The target is ScrC, a sensory box/GGDEF family protein from Vibrionaceae.

Target sequence: MKEIEKRKESEQKLAYQATHDALTGLPNRKYGYEQLEDLLYRAKVRNTQFLVMFIDLDNFKHINDSLGHLAGDYILKQSSLRLQSAIREKDILVRLGG

Starting minibinder: MKKILEKLKGKSIEFALKDANFMILVSIDTNDEDKAEKLIEEYIEALANVSDEIDIDIYALVFTENGKPIGEVEAVRRRR

Structure prediction before any mutation:
């Protein structure tokens, strides 16, 4: 009983880590790509429209190089929180990297 | 080449996937182009607000159905 619950919890943690970015908690690139494929398929079948937006933060690499990775991590976290608040609940925000 | 790249003008999407920090996926429950354009305008304004709040300029590459880019938009800080 307890060993089954412990194994189930470990498998759930691994599945989450495989699909979400550790820093931001957002869906990662692989999971986001799968969601994009689903979006395109559903839009085609339903004859509906979609929007895909790729977001680039200006000078992010320079910030990491000059102010260090802790500053870059802070900016990514703040950006993710603000972006998440700016979109609808059913929209999907994905961390791609960078 | 993946189906996504073919539908979204592969070369442009390949660069966006390589360099972009985030991606936003939006389902629009209609084929009405006017409603889609209005929603796009709302998201561009929302991104400008985010840019202002984090004090960092944001570039967004926006694609609609069939992978046609509707344009590159710059959501910049309203004040420096």
């Amino acid at each position: 009983m307890k060993e089954i619950e412990k194994r189930k919890e470990s498998e759930q943690k691994l599945a989450y880590q495989a699909t979400h970015d550790a820093l931001t908690g957002l869906p990662n690139r692989k999971y986001g790509y799968e969601q994009l494929e689903d979006l395109l398929y559903r839009a085609k079948v339903r004859n509906t429209q979609f929007l895909v937006m790729f977001i680039d933060l200006d000078n992010f690499k320079h910030i990491n190089d000059s102010l260090g990775h802790l500053a870059g991590d802070y900016i990514l976290k703040q950006s993710s929180l603000r972006l998440q608040s700016a979109i609808r609940e059913k929209d999907i925000l994905v961390r791609l990297g960078g | 080449m993946k189906k996504i790249l073919e539908k979204l003008k592969g070369k442009s999407i390949e660069f966006a996937l390589k360099d972009a920090n985030f991606m936003i996926l939006v389902s629009i429950d209609t084929n009405d182009e006017d409603k889609a354009e209005k929603l796009i305008e709302e998201y561009i304004e929302a991104l400008a607000n985010v840019s202002d709040e984090i004090d960092i300029d944001i570039y967004a590459l926006v694609f609609t159905e069939n992978g046609k880019p509707i344009g590159e938009v710059e959501a910049v800080r309203r004040r420096r």

Every structure and binding outcome here is computed, and none has been measured.

Round 1: does the K7R, I24V variant enhance binding? The binder's Lys7 makes no lasting contact, while its Ile24 pairs backbones with target Met53 and packs against Met53, Ile55, Ile87 and Leu93.

Result: no, predicted binding is unaltered, so the starting design remains the parent, the best so far, on which each round builds. The shorter Val24 loses target Ile55 and Leu93 but keeps the backbone pairing, which may matter more.

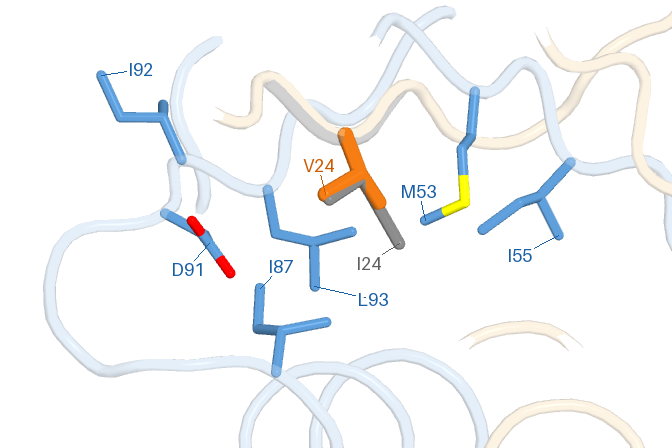
I24V, with the old side chain in gray, the new one in orange and target residues, including Met53, Ile55 and Ile87, in blue. Dashes in these pictures mark polar contacts in a single prediction; a bond that most other predictions lack is treated as absent in the text.

Round 2: do K7V, L8F and I56Q weaken binding? Binder Lys7 and Leu8 have no steady partners, and Ile56 rests against the target's Leu57 and Ile75.

Result: no, modelled binding looks unaffected, and the parent stays. Val7 and Phe8 reach target Leu40, and Phe8 also meets Phe50, but polar Gln56 only grazes the surface. Hydrophobic gains and losses may cancel.

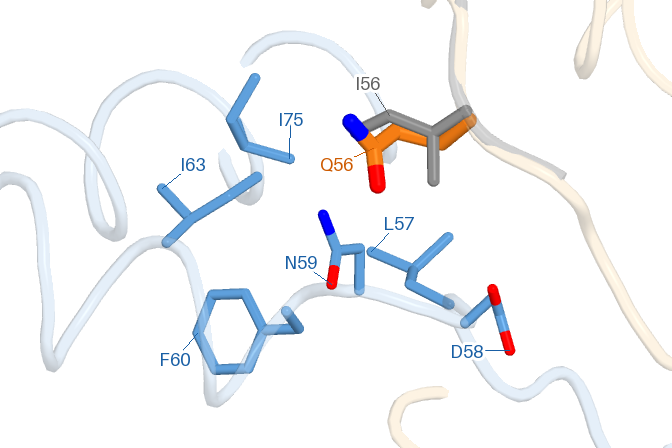
I56Q near target Leu57, Phe60 and Ile75.

Round 3: do I4W and E65V tend to improve or spoil binding? The binder's Ile4 touches target Leu40, and its Glu65 lies against target Phe50.

Result: they seem to do neither in the prediction, and are dropped. Trp4 spans the target's Leu40 and Phe50, and Val65 stays on Phe50. Extra hydrophobic bulk apparently buys little here.

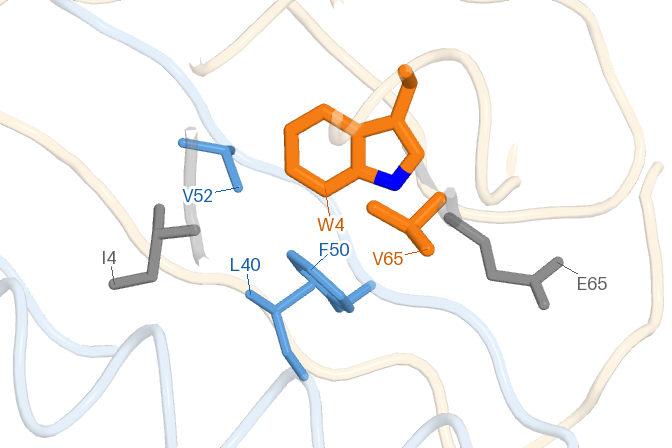
I4W and E65V by target Leu40 and Phe50, with the old binder overlaid on the new pose.

Round 4: do D19K and F22Y help or hurt? Binder Asp19 just brushes target Asp56. Binder Phe22 fills a largely hydrophobic pocket that includes the target's Leu26, Ile55, Leu76, Ser79, Ser80 and Leu83.

Result: neither, by prediction, so the parent stands. Tyr22 keeps most of the packing and hydrogen-bonds to both target serines and the Leu76 backbone, perhaps just repaying the cost of burying a hydroxyl. Lys19 remains peripheral.

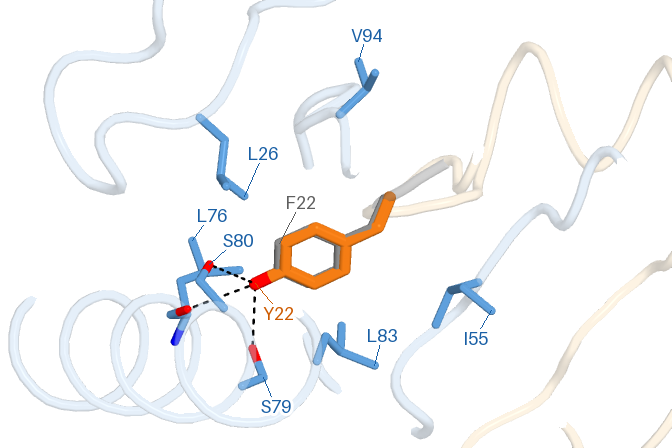
F22Y among target Leu76, Ser79, Ser80 and Leu83.

Round 5: does the I4V, A20S variant enhance binding? Binder Ile4 contacts target Leu40, and binder Ala20 sits on target Phe54.

Result: no, computed binding is unchanged, and neither is kept. Val4 loses its contact, suggesting that position matters little, while the small Ser20 still fits against target Phe54.

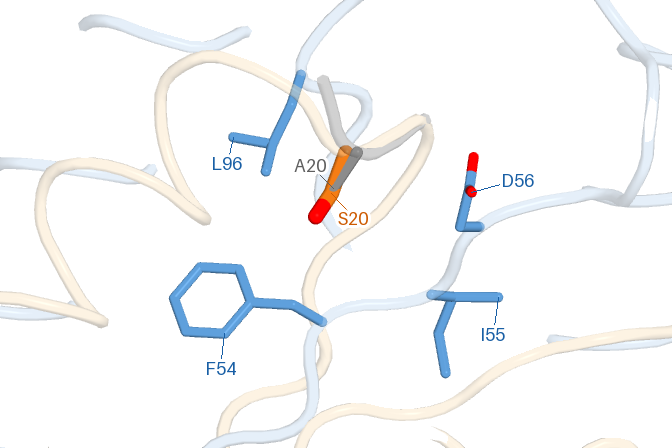
A20S beside target Phe54 and Leu96.

Round 6: do N21D, I24V and L61F weaken binding? Binder Asn21 hydrogen-bonds to the backbones of target Ile55, Leu57, Leu96 and Gly97. Binder Ile24 packs around target Met53, and binder Leu61 pairs backbones with target Phe54.

Result: no, predicted binding holds level, and the parent stays. Asp21 loses the bond to target Gly97 and sits near the like-charged Asp56, and Val24 again sheds packing. All three keep their backbone pairing, which may explain the tolerance.

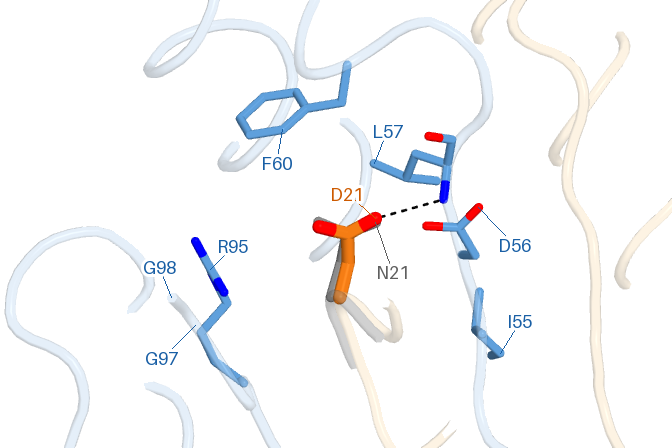
N21D near target Asp56, Leu57 and Gly97.

Round 7: are D29S, Y59L and F63Y likely to improve or spoil binding? Binder Asp29 forms a salt bridge with target Lys90. Binder Tyr59 and Phe63 pair with the backbones of target Asp56 and Val52, and lean on Asp58 and Phe54, respectively.

Result: the prediction suggests neither, so none is retained. Both strand pairings survive and Tyr63 still covers target Phe54. The salt bridge disappears and may be dispensable.

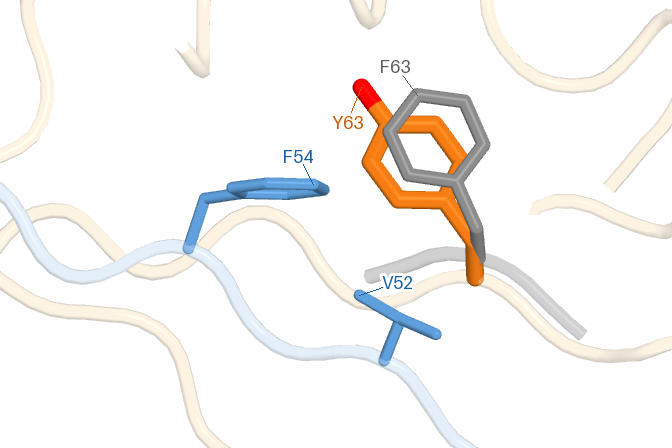
F63Y next to target Val52 and Phe54.

Round 8: do N21V, L25Y and N31H help or hurt? Binder Asn21 bonds to the backbone around target Leu57 and Gly97, binder Leu25 nestles among target Gln35, Leu36, Leu39, Val52 and Ile92, and binder Asn31 has a backbone bond to target Gln49.

Result: neither, as modelled, and the parent is unchanged. Val21 loses the bonds to target Leu57 and Gly97 but keeps its strand pairing, and His31 turns to target Asn47. Tyr25 reaches the target's Leu40 and Phe50, so this hydrophobic patch seems to have room for a ring.

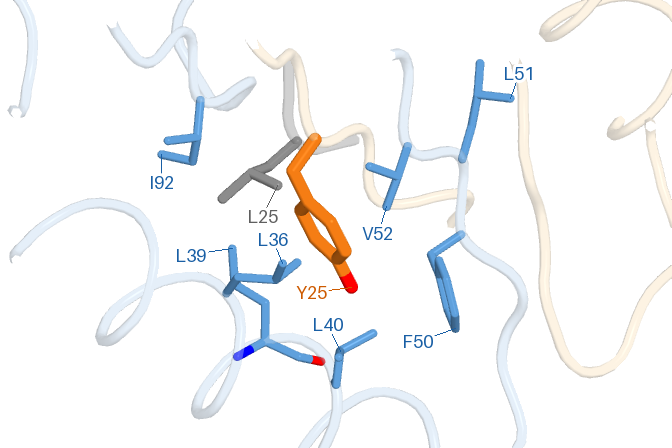
L25Y among target Leu36, Leu39, Leu40 and Phe50.

Round 9: does combining A20G, F22Y and D32G enhance binding? Binder Ala20 rests on target Phe54, Phe22 occupies its pocket, and Asp32 skims target Gln49.

Result: no, it reduces predicted binding and is discarded. Gly20 loses the Phe54 contact, and binder Thr30 no longer pairs with target Gln49. Tyr22 sits much as in round 4, so suspicion falls on the glycines, which may loosen their loops, though neither was tested alone.

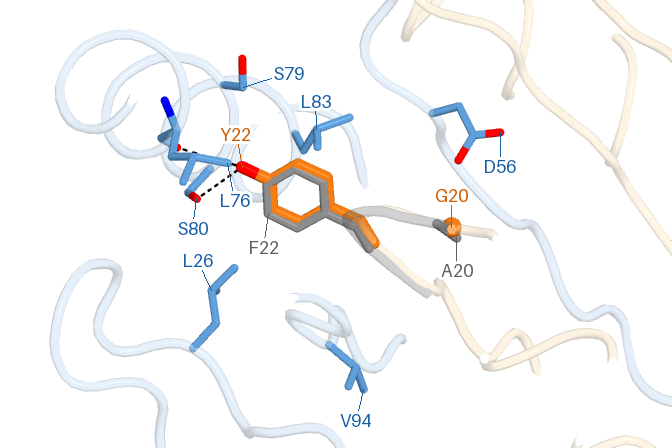
F22Y and A20G with target Asp56, Leu76, Ser80 and Leu83.

Round 10: do I4V, L39Y and A60S weaken binding? Binder Ile4 touches target Leu40, binder Leu39 hardly reaches target Arg88, and binder Ala60 grazes target Phe54 and Ile55.

Result: yes, in the prediction they do, and the parent stays. Tyr39 hydrogen-bonds to target Arg88, while binder Tyr43 loses its own bond to it. The binder's second strand also slides along the target, leaving polar Ser60 near hydrophobic Leu51 and Met53. Either could be costly, whereas I4V was tolerated in round 5.

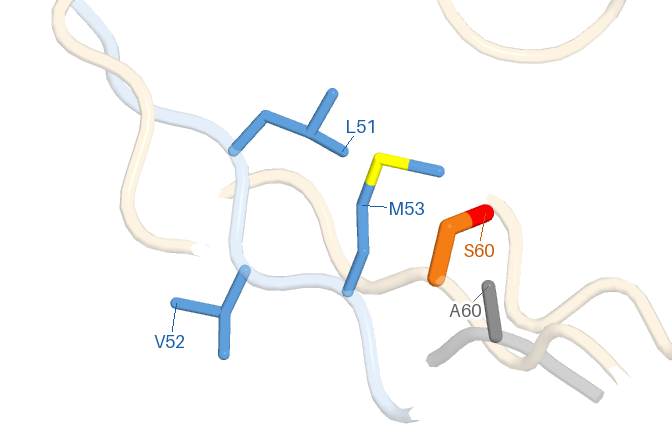
A60S near target Leu51, Val52 and Met53, with the old binder overlaid on the new pose.

Round 11: would Y59T and G71A improve or spoil binding? Binder Tyr59 pairs with target Asp56 and lies against Asp58, while binder Gly71 has no steady partner.

Result: computed binding does neither, so both are set aside. Thr59 keeps the pairing and hydrogen-bonds to target Asp58. As in round 7, the ring seems optional in this pose.

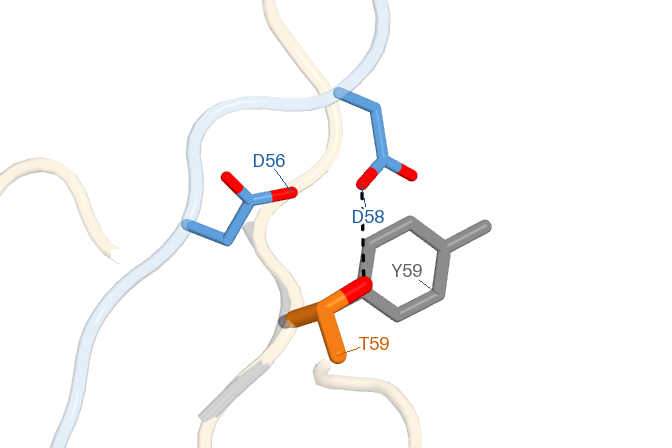
Y59T beside target Asp56 and Asp58.

Round 12: do K7Q, L61F and T64N help or hurt? Binder Lys7 is free of lasting contacts, Leu61 pairs with target Phe54, and Thr64 brushes target Phe50 and Leu51.

Result: they help predicted binding, and this variant becomes the parent. The second strand slips by two residues, so Phe61 pairs with target Val52 and packs its ring against Phe54. Gln7 and Asn64 make little or no contact. The aromatic packing may contribute, but L61F brought no gain in round 6 and a similar slip accompanied the loss in round 10, so the credit belongs to the combination.

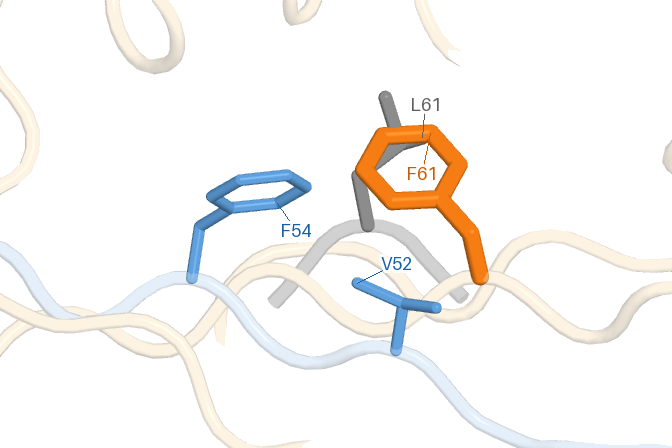
L61F by target Val52 and Phe54, with the old binder overlaid on the new pose.

Round 13: does the L17A, N21D variant enhance binding? Binder Leu17 packs against target Phe54, and binder Asn21 bonds to the backbones of target Ile55, Leu57 and Leu96.

Result: yes, it enhances predicted binding and becomes the parent. Ala17 still touches Phe54, and Asp21 keeps those bonds despite the nearby negative charge of target Asp56. Binder Ile28 gains a backbone bond to target Thr48. These contacts do not clearly explain the gain, and N21D was part of a neutral set in round 6.

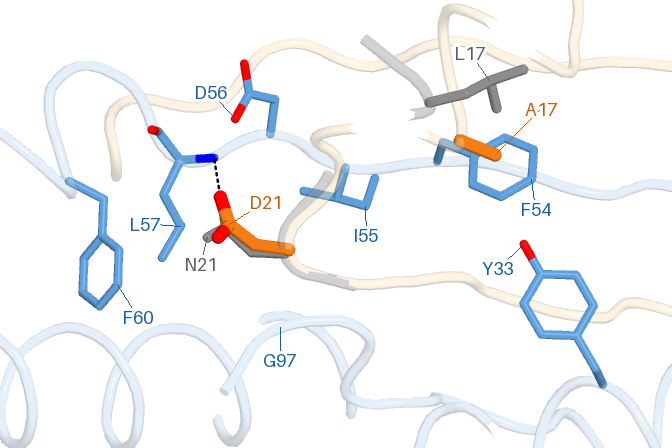
N21D and L17A around target Phe54, Asp56 and Leu57.

Round 14: do S27D, I56T and G71A weaken binding? Binder Ser27 has a backbone bond to target Arg88, binder Ile56 packs against target Ile55 and Leu57, and Gly71 has no steady contact.

Result: no, modelled binding looks unaffected, and the parent stands. Thr56 preserves the packing. Asp27 forms salt bridges with target Arg42 and Arg46, but binder Ile28 and Asp29 lose their links to target Thr48 and Lys90, possibly an even trade.

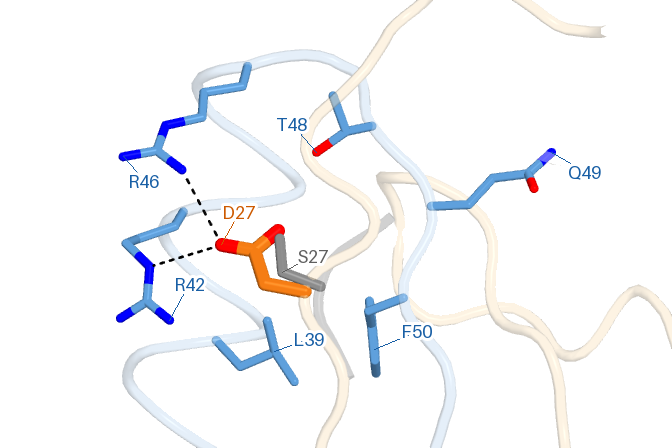
S27D near target Leu39, Arg42 and Arg46.

Round 15: do L5F and S27D tend to improve or spoil binding? Binder Leu5 has no lasting contact, and Ser27 bonds through its backbone to target Arg88.

Result: neither, according to the prediction, so they are not kept. Phe5 finds no partner. Asp27 repeats its trade, this time also losing Arg88, which again suggests that new salt bridges need not bring a net gain.

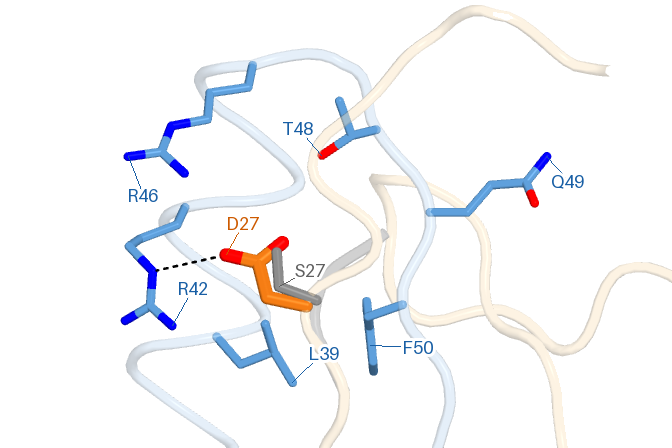
S27D with target Arg42, Arg46 and Thr48.

Round 16: do A20I and L25R help or hurt? Binder Ala20 sits on target Phe54, and binder Leu25 packs among target Gln35, Leu36, Val52 and Ile92.

Result: they hurt predicted binding, and the parent stays. Arg25 gives up much of that packing and brings a positive charge close to target Arg42. Bulkier Ile20 still touches target Phe54 but may crowd out binder Ala16 and Ala17, which both lose it. Either substitution could be responsible.

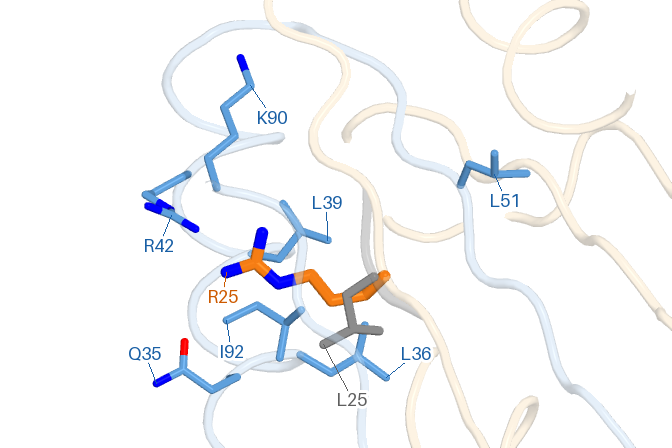
L25R among target Leu36, Leu39, Arg42 and Ile92.

The best design overall comes from round 13. It carries K7Q, L17A, N21D, L61F and T64N, and has a confidently modelled interface with better predicted binding than the start.

Final sequence: MKKILEQLKGKSIEFAAKDADFMILVSIDTNDEDKAEKLIEEYIEALANVSDEIDIDIYAFVFNENGKPIGEVEAVRRRR

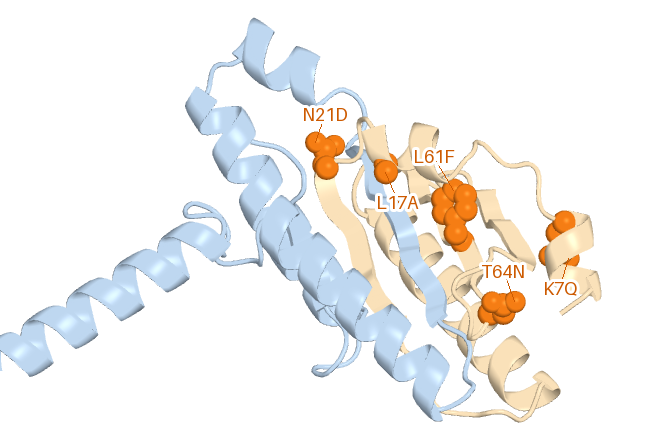
The whole final complex, with the target in pale blue, the binder in pale orange and side chains that differ from the start as orange spheres.

For this target, the predictions favor a binder that pairs backbones with its exposed strands, here through binder positions 21 to 28 and 55 to 63. Hydrophobic side chains fill in between: an aromatic at 22 for the pocket by target Leu76 and Leu83, methionine at 23 by target Val52 and Phe54, isoleucine or valine at 24, and leucine or tyrosine at 25. In the best design, target Phe54 is covered by the binder's Phe61, Ile13 and alanines at 16, 17 and 20, while binder Tyr43 bonds to target Arg88 and Asp91.

The predictions favor keeping position 20 small, but not glycine. They also argue for caution with a positive charge at 25, glycine at 32, tyrosine at 39 and serine at 60, although each appeared only alongside other substitutions. Extra bulk on the first helix and extra salt bridges at the rim bring no predicted benefit.